# Modelling changes to a minibinder against ketimine reductase mu-crystallin-like

The target was the ketimine reductase mu-crystallin-like protein from Eremoneura.

Target sequence: MASPVFITNDQVKSVLTWPLVHESIEEAFKSVVVRKDKSLKDQDQPNAQQKAKVRTSTPNNGASLATMPGYIGNHKVTLESGDRKTFQTLACKLVTRSPNNIHLKPPIPRILANILLFDEQTGQLECVMDGTLITAWRTASASVVATKYLYFGRKNVNPSDGVTLALIGCGVQGESHALGMCTEFKVNEIRLLNRTASKAVELSAQLDTARKTFVNPNPIVTVCPTIGECFSDADIVVTSTQTEEPLVHLEMLKKDVHINGEYRDLDSIQILIKNFLSAVGASVNSYSELGQDIYDVAPVYIEYWAGAKADLADLKTNIVCEVGEVILGSGKCPENGISVFHSMGMAVEDAAVVQAVYQNLKKK

Starting binder sequence: NDELIRQMSAFLDLLLYETQEQGRMDDEGAEEQRRKFRAMVERYKDNPRDELINAFKAFLDDFVRQYVN

All structures and binding outcomes described here were predicted by computer rather than measured.

## 1. Q33M and K57Q

The first design changed the binder with Q33M and K57Q, and predicted affinity stayed about the same. Position 33, in helix 2, made no lasting contact with the target in either form. In helix 3, Q57 lay against target L277 and hydrogen-bonded to the backbone of target S283, just as lysine had, plausibly because both side chains are flexible hydrogen-bond donors. The starting binder remained the current lead.

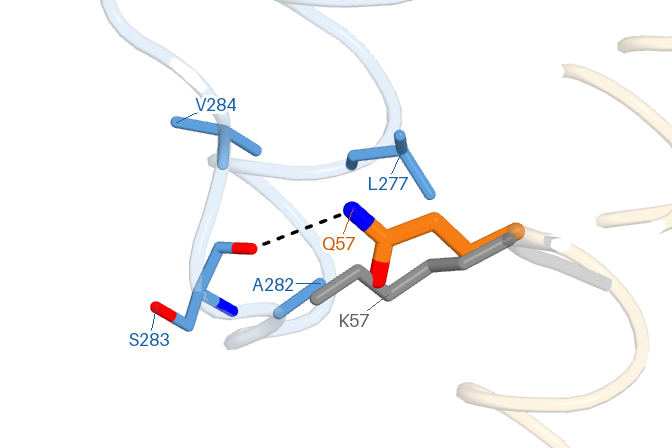
K57Q beside target L277 and S283, with the old side chain in gray, the new one in orange and target residues in blue. Only one of the repeated predictions is pictured each time, with dashes for its possible hydrogen bonds; the discussion ignores those that don't recur across predictions.

## 2. L14K, D61N and N69F

With L14K, D61N and N69F, predicted affinity increased. Position 14, in helix 1, only grazed target L272 before and after, but the other two positions joined the interface. N61, in helix 3, met target E244 and hydrogen-bonded to target N285, while the C-terminal F69 rested on target Q242, T243 and E244. Binder R65 also gained a salt bridge to target E244.

Removing a negative charge near that glutamate and adding a broad ring against its loop could both have helped, although their effects were not separated. This design became the current lead, carrying all three changes forward.

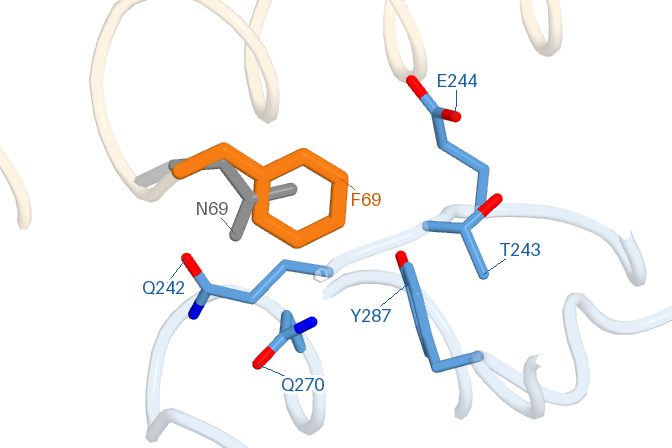
N69F near target Q242, T243 and E244, with the old binder superimposed on the new pose.

## 3. L15W, E21F and F69Y

The design combining L15W, E21F and F69Y scored below the current lead. In helix 1, W15 reached beyond target I269 to L272 and I273, but binder E18 lost contact with target L272. F21 gave up the glutamate's faint contact with target P59 and N60. Y69 kept target Q242 but lost T243 and E244, suggesting that the added hydroxyl fitted this loop poorly.

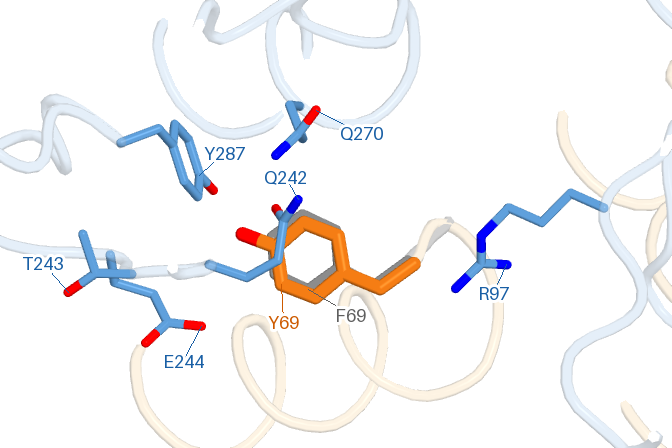
F69Y near target Q242, T243 and E244, with the old binder overlaid on the new pose.

## 4. N61F, V68Y and F69L

Predicted affinity was much lower after N61F, V68Y and F69L. F61 touched target E244 and Y287, but its ring could not supply the hydrogen bond to target N285. Y68, at the end of helix 3, kept target I269 while losing D267 and Q270, and L69 merely brushed target R97 and Q242. The binder's C-terminal end appeared to have loosened, though no single change could be blamed.

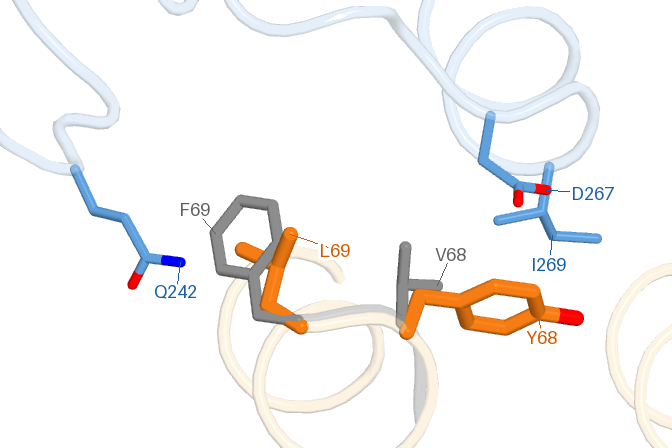
F69L and V68Y near target Q242, D267 and I269, with the old binder superimposed on the new pose.

## 5. N61H, F63Y and F69A

N61H, F63Y and F69A together weakened the modelled interaction. Y63, in helix 3, preserved the contact with target I269, but neither H61 nor A69 engaged the target consistently, and binder R65 lost its salt bridge. Undoing these gains from design 2 was the likely cause.

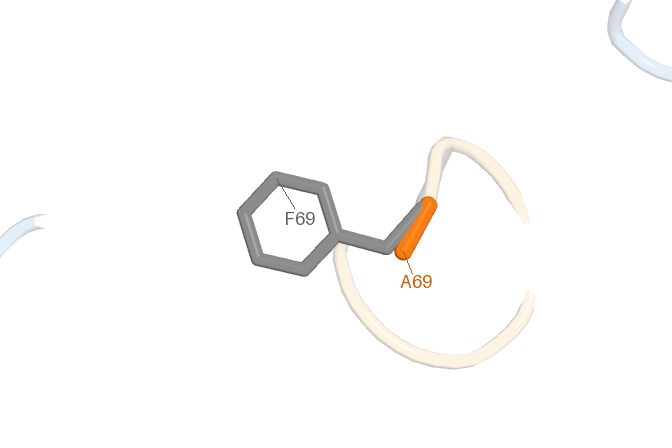
F69A, with the old binder overlaid on the new pose and no target residue close enough to draw.

## 6. E18F, Q22L and R24K

The next design carried E18F, Q22L and R24K, and predicted affinity decreased. In helix 1, F18 added target S268 and I269 to the existing L272 contact, while L22 traded a hydrogen bond to target S268 for packing against P59 and I269. In the following loop, K24 failed to keep arginine's salt bridge to target D267, despite having the same charge. The extra nonpolar contact apparently did not repay the lost polar bonds.

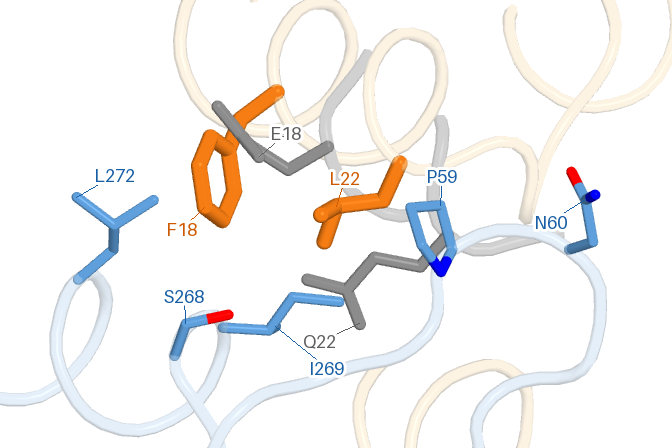
Q22L and E18F beside target P59, S268, I269 and L272.

## 7. Q7E and K57F

Pairing Q7E with K57F lowered predicted affinity. Q7, in helix 1, had rested on target F276, whereas E7 only skimmed it. F57 kept target L277 and reached E245, but lacked a donor for lysine's hydrogen bonds to target S283. Binder R49 also lost its hydrogen bond to the backbone of target V280. Any of these losses might have contributed.

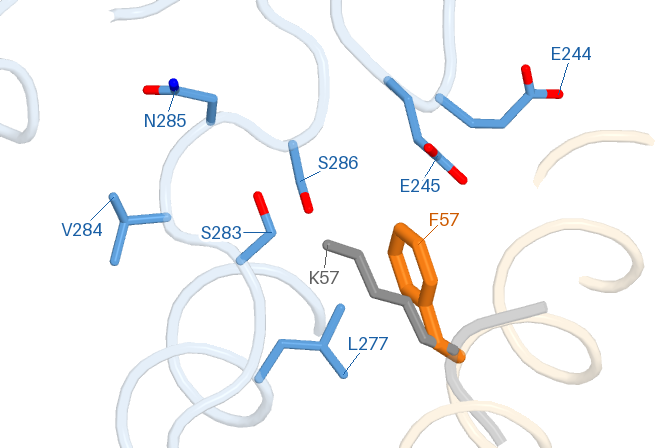
K57F among target E245, L277 and S283.

## 8. F56M, V64Y and F69G

When F56M, V64Y and F69G were introduced, the modelled interaction got weaker. In helix 3, M56 still met target F276, and Y64 replaced valine's marginal contacts with packing against target Q270 and I273 and a hydrogen bond to Q270. Glycine, however, left position 69 without a side chain to cover the target loop, and binder N61 and R65 no longer packed against target E244. These losses probably outweighed the gains.

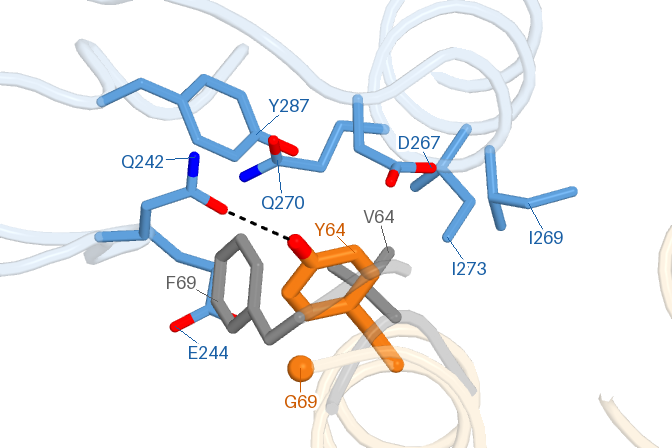
V64Y and F69G with target Q242, E244, Q270 and I273.

## 9. E18R, R49P and L60V

A design with E18R, R49P and L60V scored below the current lead. R18 touched target I269 as well as L272, and V60 retained target I273. P49 lost arginine's hydrogen bond to the backbone of target V280, a plausible cost, and proline may also have altered the local shape of helix 3.

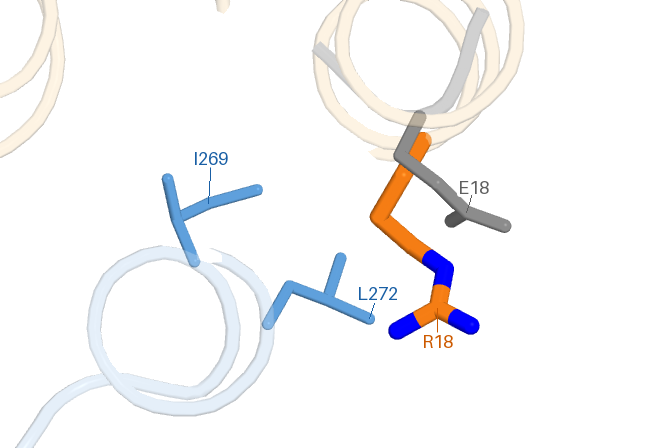
E18R beside target I269 and L272.

## 10. Q7E and I53L

Q7E and I53L left predicted affinity essentially unchanged, and the current lead was kept. E7 again drew away from target F276, while L53, in helix 3, settled against target V280 and A282, which isoleucine had scarcely reached. A loss and a gain may have cancelled, or both may have mattered little.

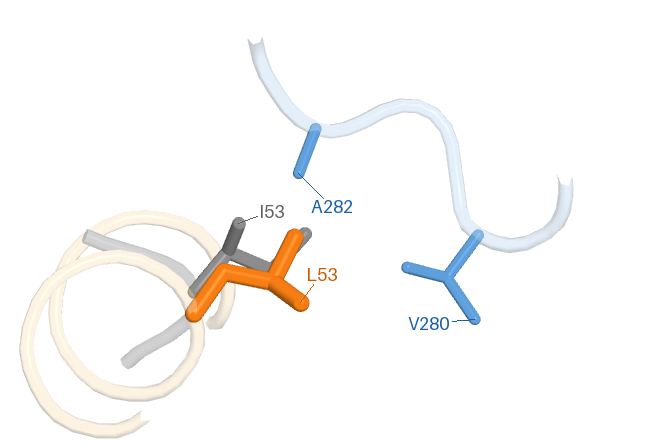
I53L beside target V280 and A282.

## 11. L60E and R65D

Predicted affinity decreased with L60E and R65D, both in helix 3. E60 still touched target I273, but placed a charge against a hydrophobic side chain, which usually carries a desolvation cost. D65 contacted target R195 and removed a pairing of like charges there, yet forfeited the salt bridge to target E244. Either change could have caused the decline.

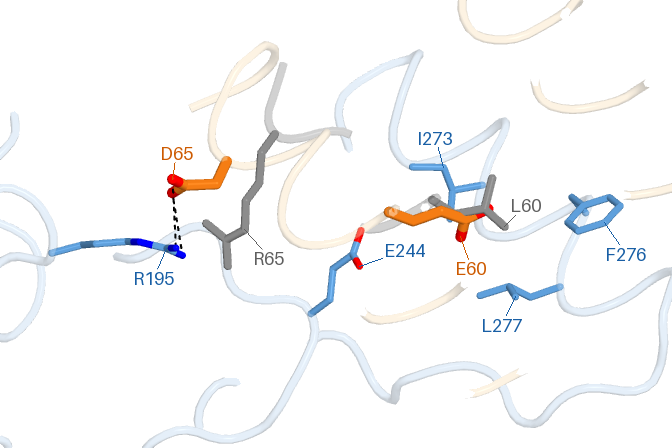
R65D and L60E with target R195, E244 and I273.

## 12. I53L and D62A

Combining I53L with D62A made the modelled interaction stronger. L53 turned a glancing contact with target A282 into firm packing, while position 62, also in helix 3, had no stable target contact before or after. Leucine may have fitted better, and alanine generally suits a helix better than aspartate does. Since I53L had brought no gain alongside Q7E, it could not be credited alone. Both changes passed into the current lead.

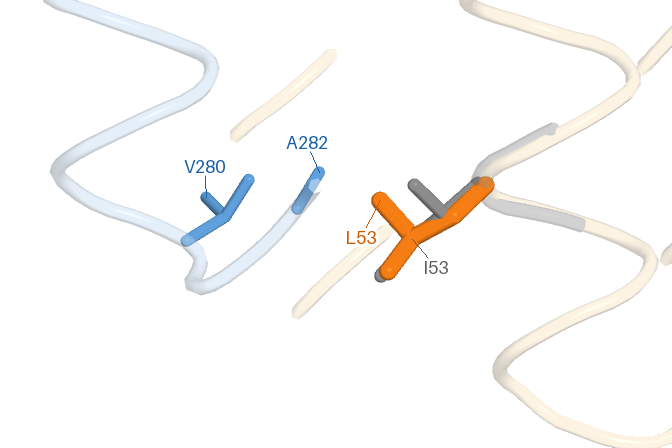
I53L shown with target V280 and A282.

## 13. N47R and F69N

After N47R and F69N, predicted affinity decreased sharply. Binder loop position 47 stayed off the interface, whereas N69 lost the ring's contacts with target Q242, T243 and E244. This pointed to F69N, although an indirect effect of N47R could not be excluded.

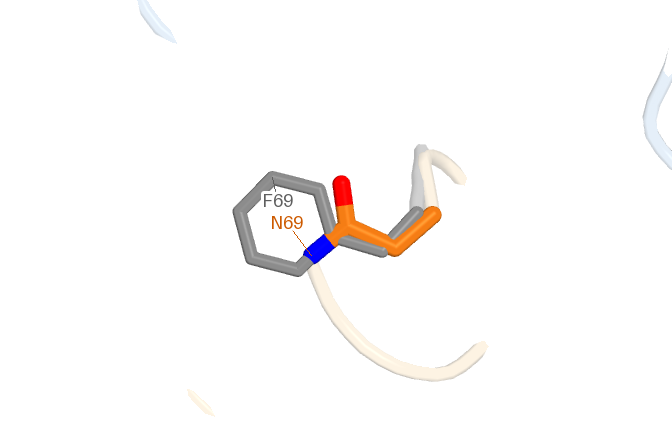
F69N, with the old binder superimposed on the new pose and no target residue near enough to show.

## 14. L4F and E21D

L4F and E21D, both in helix 1, gave lower predicted affinity. F4 lay against target V280 as leucine had, and position 21 still only brushed target P59, so the direct contacts did not explain the result. Binder R49 lost its hydrogen bond to the backbone of target V280, perhaps through crowding by the larger ring.

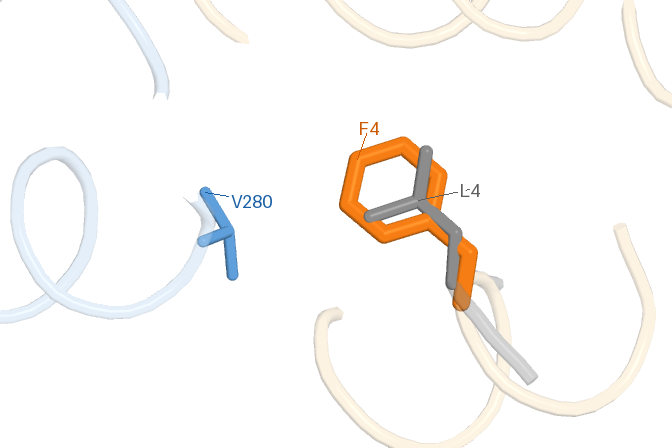
L4F beside target V280.

## What the predictions favored

Design 12 was the best overall. It carried L14K, I53L, D61N, D62A and N69F, had a confidently modelled interface, and scored far above the starting binder.

Final binder sequence: NDELIRQMSAFLDKLLYETQEQGRMDDEGAEEQRRKFRAMVERYKDNPRDELLNAFKAFLNAFVRQYVF

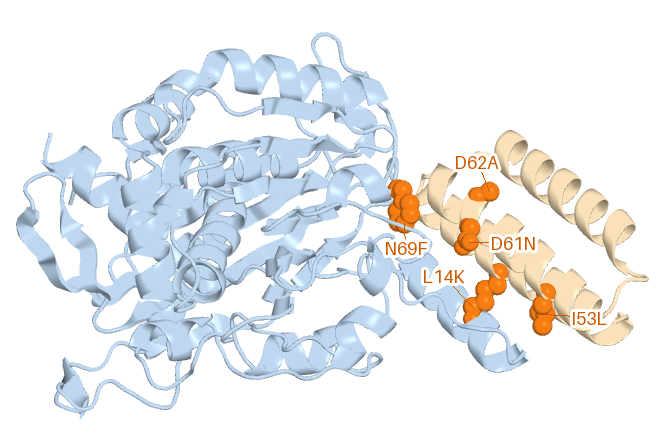
The final complex, with the target in pale blue, the binder in pale orange and side chains that differ from the start as orange spheres.

The predictions favored a hydrophobic face against the target helix bearing I269, L272, I273, F276 and V280. Binder L4, M8, F11, L15, F56, L60, F63 and V68 supplied it, and L53 extended it to target A282. Around this face they favored polar partners: binder Q22, R49 and K57 hydrogen-bonding to target S268, V280 and S283, respectively, and binder R24 pairing with target D267. At the target loop from Q242 to E244, the preferred binder residues were a neutral amide at 61, arginine at 65 and phenylalanine at 69.

Because changes always came in groups, the cautions were inferences. The predictions argued against replacing binder F69 or N61, placing acidic residues at binder positions 60 and 65, and exchanging hydrogen bonds or salt bridges for hydrophobic bulk.